Designing a minibinder against a bacterial tRNA-specific adenosine deaminase

The target is a bacterial tRNA-specific adenosine deaminase, and the binder is a 91-residue miniprotein. Nothing here is measured by experiment: every structure and binding effect is a computed prediction.

Target sequence: MDERFMRMALEEAQRAYDLDEVPVGAVLVKGGKVLSRSHNLCEAASDPTAHAEMLAIKEAIRKTGGLLLGSTLYVTLEPCAMCAGAALNTRISRIVFGAFDIRGGCCGSVADITDGWFNHSIEVMGGILEHESKALLSRFFANKR

Starting design: PPIVKLIAGEGRYIEVDISNVDPEKDAERLAKELLRKIGNEIPDLDDSGVMNLVTQLRQRLAEEYGLDKESQRKVKKKHREVAQEFYKERQ

The starting binder faces the target with its second and third helices. On helix 2, Ser48, Met51, Asn52 and Thr55 gather around target Phe100, with hydrogen bonds to target Glu130 alongside. Helix 3 pairs Arg73 with target Asp115, lays Arg80 against target Ser109 and Ala111, and rests Tyr87 on target Ile102.

Each round mutates the incumbent, the best design so far. Mutations are carried forward only when their variant takes its place.

Problem 1. Does R58S reduce the binder's predicted affinity for the target?

Solution. No, it raises it, and the variant becomes the incumbent. Neither arginine nor serine makes steady target contact from this helix 2 position. Elsewhere, binder Asp46 is no longer close to the like-charged target Glu130, which may help, but binder Gly49 loses its backbone hydrogen bond to that residue. The contacts offer no clear explanation.

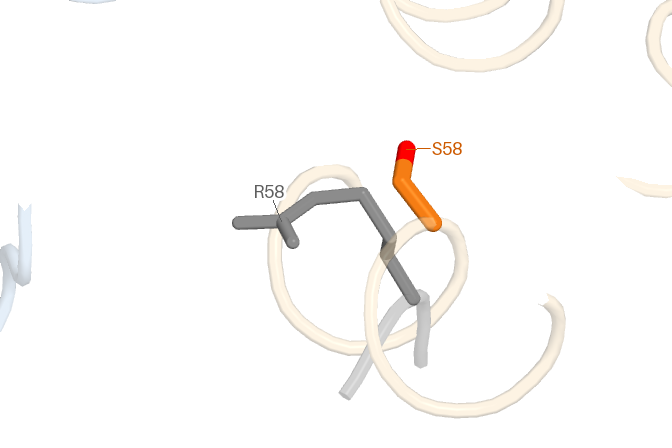
R58S, with no target residue near enough to draw; close-ups show old side chains in gray, new ones in orange and target residues in blue. Here and below, any dashes link polar atoms that lie close in one sampled model; a bond that most other predictions lack is treated as absent in the text.

Problem 2. How would T55F with Y87F change the modelled interaction?

Solution. They would strengthen it, giving a new incumbent. On helix 2, Thr55 touches target Phe100, while Phe55 also reaches target Met125, plausibly burying more nonpolar surface. On helix 3, position 87 sheds its hydroxyl and stays against target Ile102. Neither mutation can be credited separately.

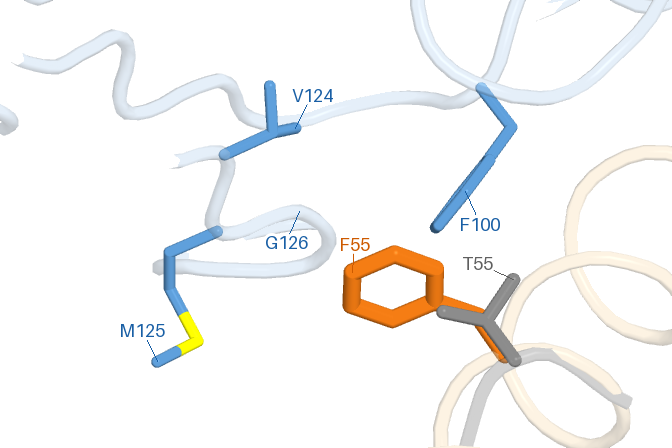
T55F with target Phe100, Val124, Met125 and Gly126.

Problem 3. Does D26E confer improved recognition of the target in the model?

Solution. No; recognition is about the same, and the incumbent stays. This helix 1 position has no steady target contact with either acid, so an extra methylene probably matters little.

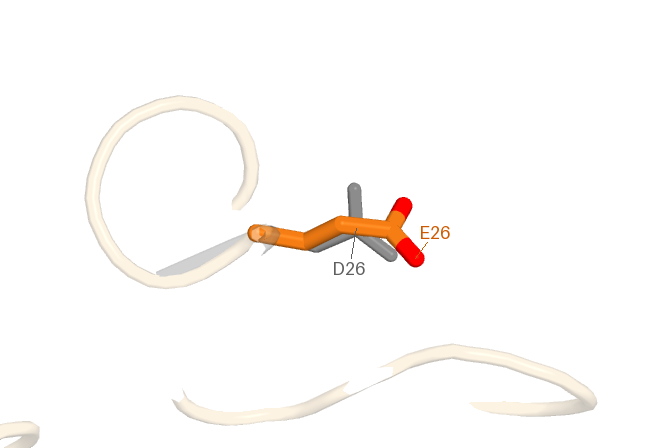
D26E, with no target residue near enough to draw.

Problem 4. What is the predicted verdict on D47P with S48K?

Solution. Strongly detrimental. In the incumbent's helix 2, Asp47 grazes target Ile102, and Ser48 sits against target Phe100, hydrogen-bonding to its backbone. The variant cannot be placed reliably on the target. Lysine may be too long for the serine's niche, and proline may distort the local backbone.

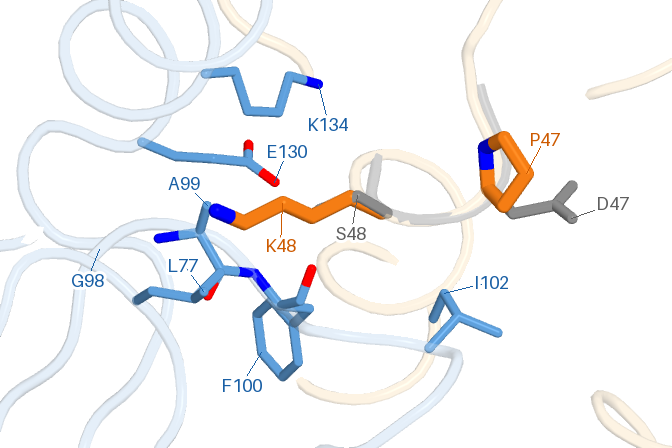
S48K and D47P laid onto the earlier design's pose, with target Phe100, Ile102, Glu130 and Lys134.

Problem 5. Do Q59V and R73K reduce the predicted affinity?

Solution. Yes, they reduce it. Position 59 on helix 2 has no steady target contact before or after. On helix 3, Arg73 forms a salt bridge with target Asp115 and leans on target Gly116, whereas Lys73 merely touches Asp115. Binder Lys69 also loses its bridge to Asp115. Lost charge pairing is a likely cost, though valine, a poor helix former, may contribute.

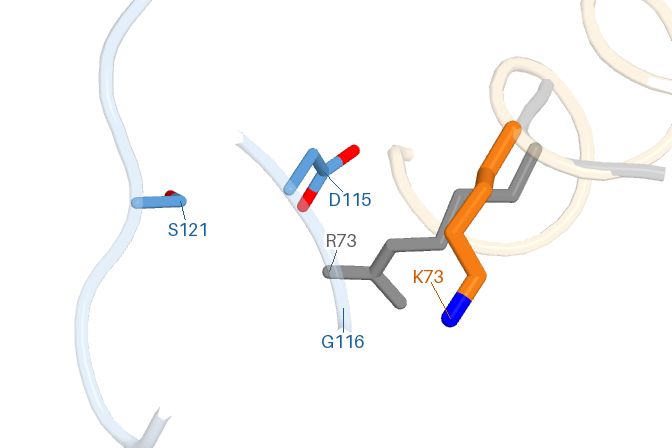
R73K with target Asp115, Gly116 and Ser121.

Problem 6. How would M51H with F55W change the computed interaction?

Solution. They would weaken it greatly. His51 keeps the methionine's contacts with target Phe100, Ile102 and Ser109 and adds a hydrogen bond to the backbone of target Gly108. But Trp55 gives up target Met125, and binder Ser48 loses its hold on Phe100. A polar ring and a bulkier ring may together spoil the fit of helix 2.

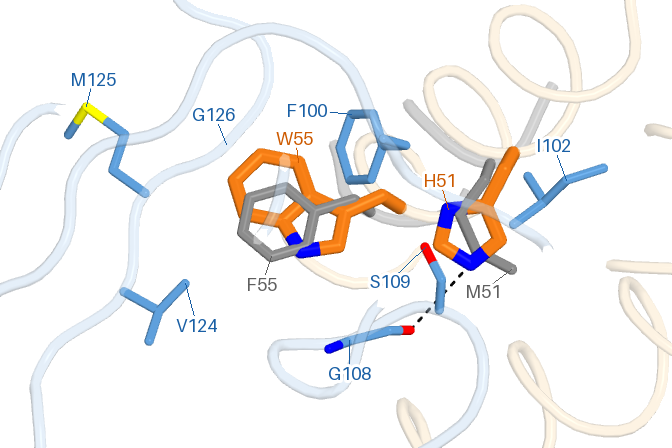
M51H and F55W with target Phe100, Ile102, Gly108, Ser109 and Met125.

Problem 7. Is R80Q predicted to improve recognition of the target?

Solution. No; recognition is essentially unaffected, and the incumbent keeps Arg80. The arginine lies along target Ser109 and Ala111. Glutamine instead touches target Val110 and hydrogen-bonds to its backbone, while binder Gln84 loses its own bond there. This looks like an even trade, suggesting that the positive charge is dispensable.

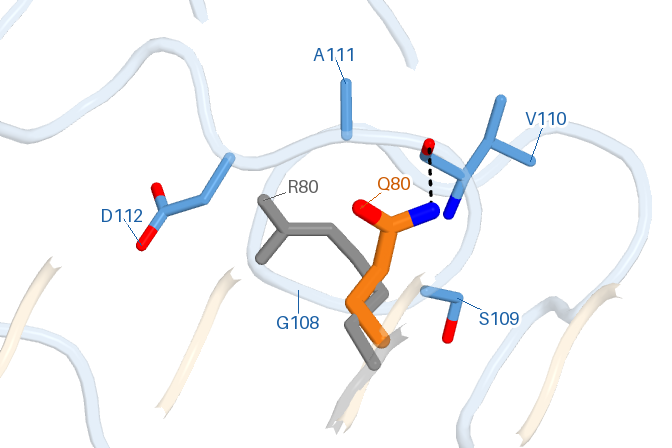
R80Q with target Ser109, Val110 and Ala111.

Problem 8. What is the computed verdict on S48Y with R80Q?

Solution. Strongly detrimental, with no dependable binding arrangement emerging. Since R80Q alone is neutral on this same incumbent, the evidence points to S48Y. Tyrosine retains a hydroxyl, but its ring probably cannot fit where serine tucks against the backbone of target Phe100.

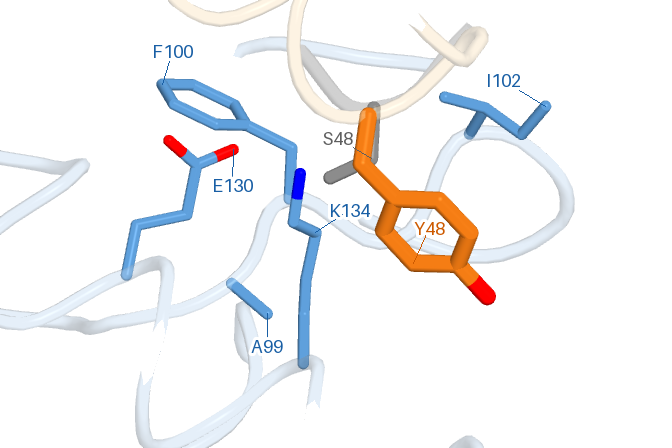
S48Y with target Ala99, Phe100, Ile102, Glu130 and Lys134.

Problem 9. Do S48I and N52V reduce the modelled affinity?

Solution. Yes, sharply. Binder Ser48 hydrogen-bonds to the backbone of target Phe100, and Asn52, a turn further along helix 2, touches Phe100 and hydrogen-bonds to target Glu130. Branched nonpolar side chains can supply neither bond, which may be why the model finds no convincing placement.

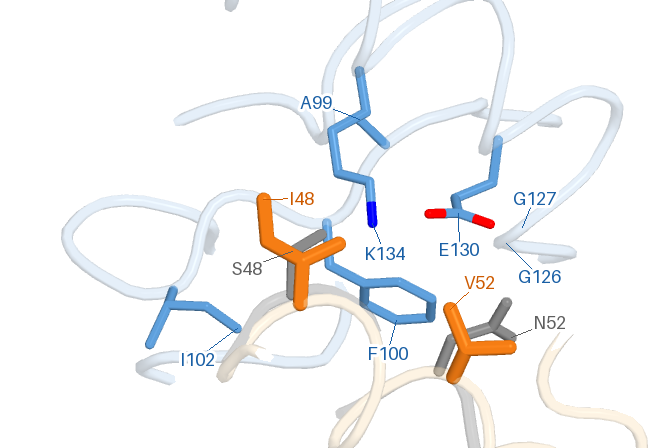
S48I and N52V with target Phe100, Glu130 and Lys134.

Problem 10. How would I3T with D46W change the predicted interaction?

Solution. They would strengthen it, and this variant becomes the incumbent. Position 3, on the first strand, has no steady target contact either way. In the loop before helix 2, Asp46's salt bridge with target Lys134 gives way to a tryptophan lying across target His131, Lys134 and Ala135. Binder Gly49 regains its bond to target Glu130, while Asn52 loses its own. The broad ring covering a target helix is the likelier source of the gain, though it is not tested alone.

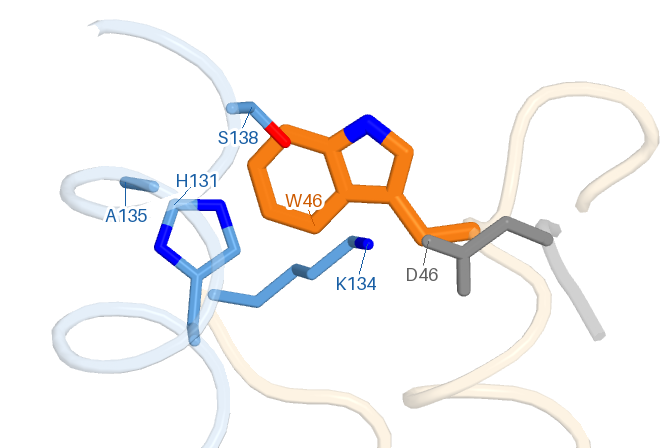
D46W with target His131, Lys134, Ala135 and Ser138.

Problem 11. Do R73L and R80N confer improved recognition in the model?

Solution. No, recognition worsens greatly. Leu73 still touches target Asp115 and Gly116 but cannot form the salt bridge. Arg80 now runs along the target loop from Gly108 to Ala111, which the shorter Asn80 only skims. Binder Phe55 also leaves target Met125 and Gly126. Lost charge at 73 and lost reach at 80 may both matter.

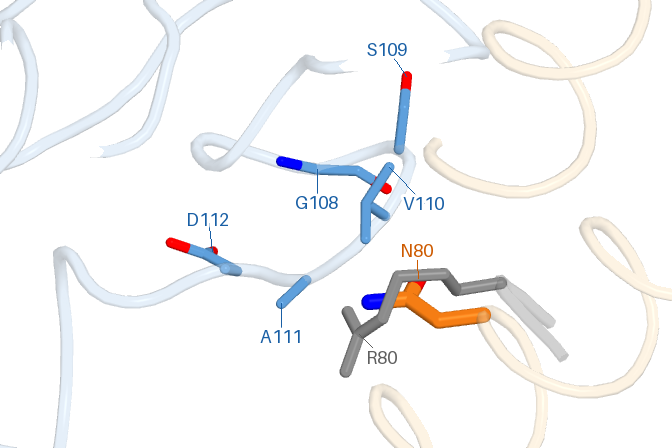
R80N with target Gly108, Ser109, Val110, Ala111 and Asp112.

Problem 12. What is the predicted verdict on N52E with R80S?

Solution. Strongly detrimental, and the binder's position becomes uncertain. Asn52 lies against target Phe100 and Glu130, so glutamate would bring like charges together. Serine at 80 is probably too short to follow the target loop as arginine does. Either could be responsible.

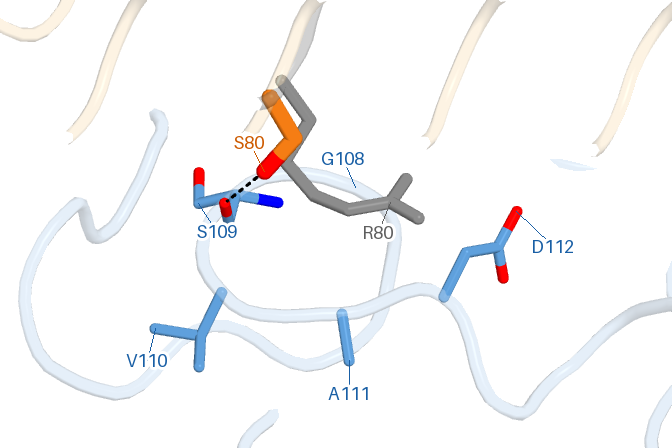
R80S with the target loop from Gly108 to Asp112.

Problem 13. Does F87D reduce the computed affinity?

Solution. Yes, by a wide margin. Asp87 still touches target Ile102 and even gains a salt bridge with target Arg103. However, a small charged group is a poor substitute for a ring beside isoleucine, and binder Trp46 loses contact with target His131 and Lys134. The new bridge apparently cannot make up for these changes.

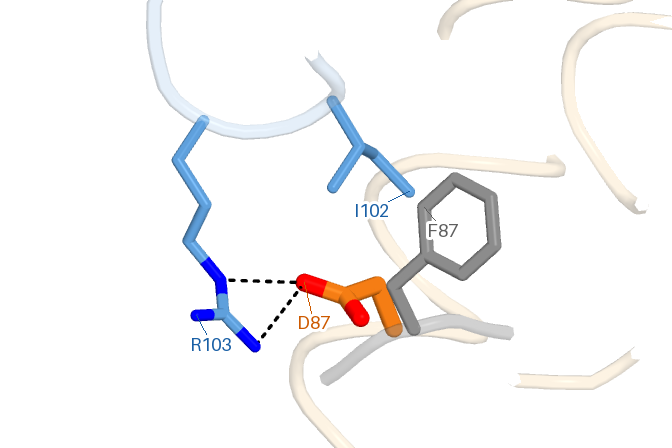
F87D with target Ile102 and Arg103.

Problem 14. How would G49K with Q59V change the modelled interaction?

Solution. They would weaken it severely. Gly49 bonds to target Glu130 through its backbone, and Lys49 substitutes a salt bridge. Val59 loses the glutamine's faint contact with target Met125. Binder Glu10 and Trp46 both part from target His131, suggesting that lysine crowds a close approach, although the valine's share is unknown.

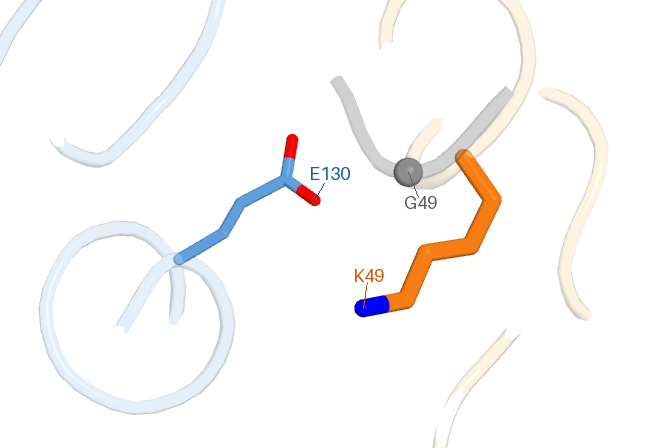
G49K with target Glu130.

Problem 15. Are W46M and D47W predicted to improve recognition?

Solution. No, recognition becomes much worse, and no trustworthy complex results. Methionine removes the flat ring covering target His131, Lys134 and Ala135, while Trp47 adds bulk where aspartate meets target Ile102. Tryptophan's usefulness presumably depends on exactly where it sits.

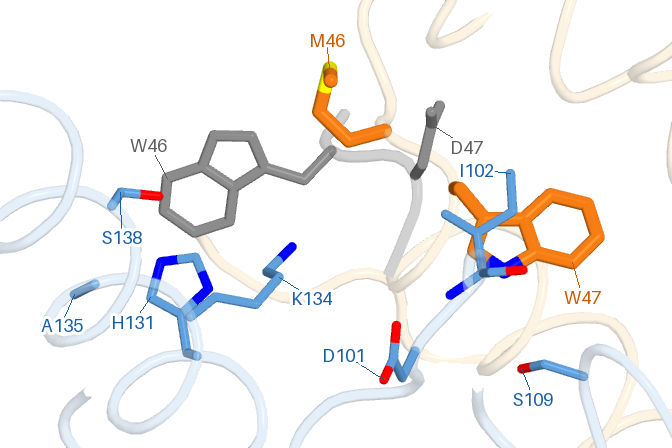
D47W and W46M with target Ile102, His131, Lys134 and Ala135.

Problem 16. What is the computed verdict on Q59M with F87A?

Solution. Strongly detrimental. Met59 finds no steady partner, Ala87 hardly reaches target Ile102, and binder Trp46 comes away from the target helix. The resemblance to F87D suggests that the ring at 87 helps seat the whole binder, though Q59M may also play a part.

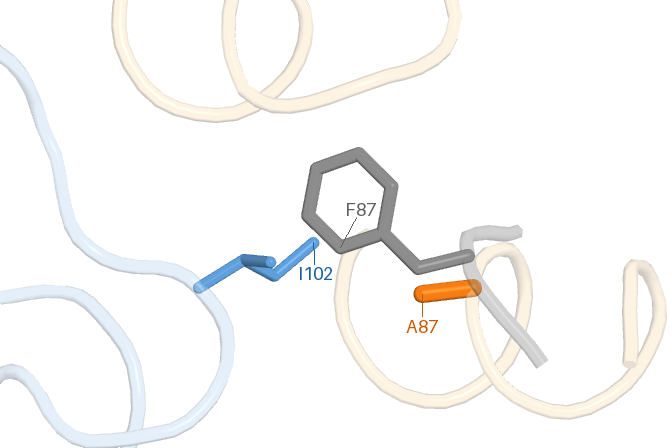
F87A with target Ile102.

Problem 17. Do R80Y and Q84S reduce the predicted affinity?

Solution. Yes, drastically, and the model cannot settle on a placement. In the incumbent's helix 3, Arg80 follows target Gly108 to Ala111, and Gln84 hydrogen-bonds to the backbones of target Ile102 and Ser109. A rigid tyrosine may fit the loop poorly, and serine probably falls short of those backbone groups.

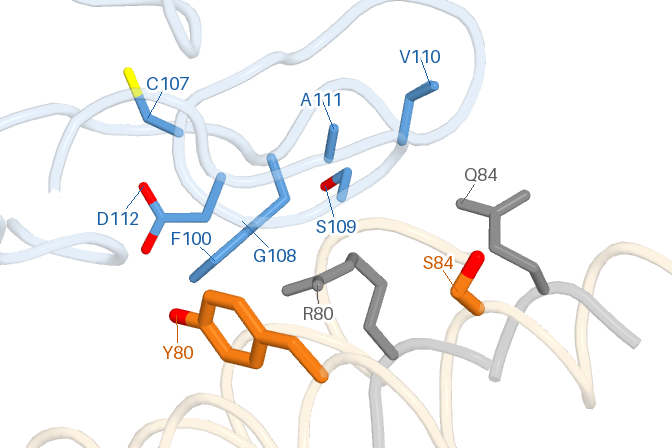
R80Y and Q84S with target Phe100 and the loop from Cys107 to Asp112.

Problem 18. How would W46D with Q59E change the predicted interaction?

Solution. They would weaken it. Asp46 recovers the salt bridge with target Lys134, but gives up target His131 and Ala135 and sits near the like-charged target Glu130. Position 59 swaps a glancing contact with target Met125 for one with Val124. This agrees with round 10 in favoring tryptophan at 46, although here too a second mutation is present.

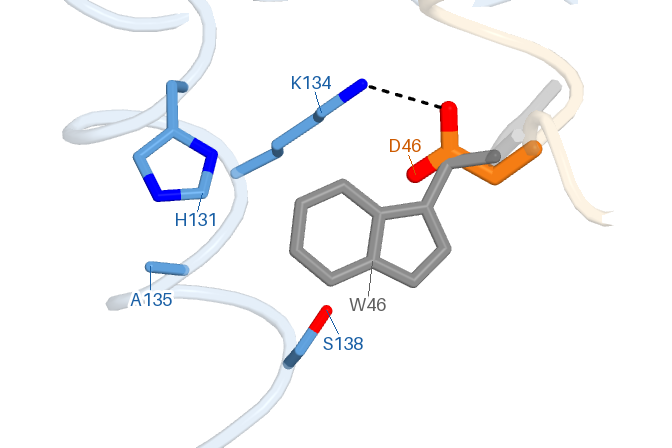
W46D with target His131, Lys134, Ala135 and Ser138.

The best design overall is the incumbent from round 10, carrying I3T, D46W, T55F, R58S and Y87F. It is predicted to bind far better than the start, with a confidently modelled interface.

Final design: PPTVKLIAGEGRYIEVDISNVDPEKDAERLAKELLRKIGNEIPDLWDSGVMNLVFQLSQRLAEEYGLDKESQRKVKKKHREVAQEFFKERQ

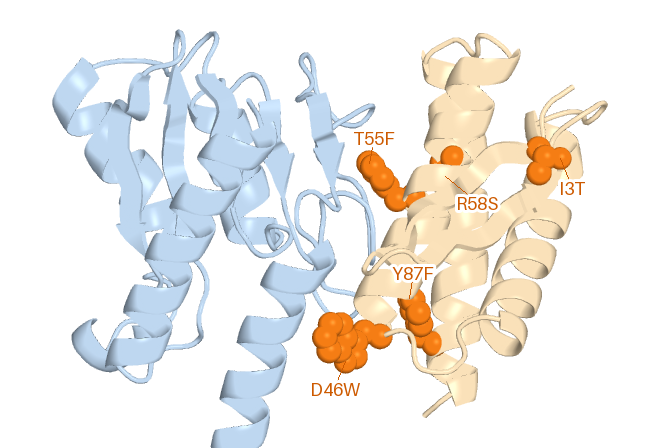
The final complex, with the target in pale blue, the binder in pale orange and side chains that differ from the start as orange spheres.

The predictions favor a binder whose helix 2 fits closely around target Phe100 and Glu130. That means a small hydrogen-bonding serine at 48, glycine at 49, flexible nonpolar methionine at 51 and neutral polar asparagine at 52. They also favor aromatic cover in specific places: Trp46 over the target helix at His131 to Ala135, Phe55 between target Phe100 and Met125, and Phe87 against target Ile102. On helix 3, they favor Lys69 and Arg73 paired with target Asp115, a long, flexible polar side chain at 80, and Gln84 reaching the target backbone.

The predictions argue against bulk at 47 to 49, acids near target Glu130, short side chains at 80 and 84, and removing the ring at 87, though much of this rests on paired mutations. In these models, a new salt bridge or hydrogen bond does not make up for a disturbed fit around it.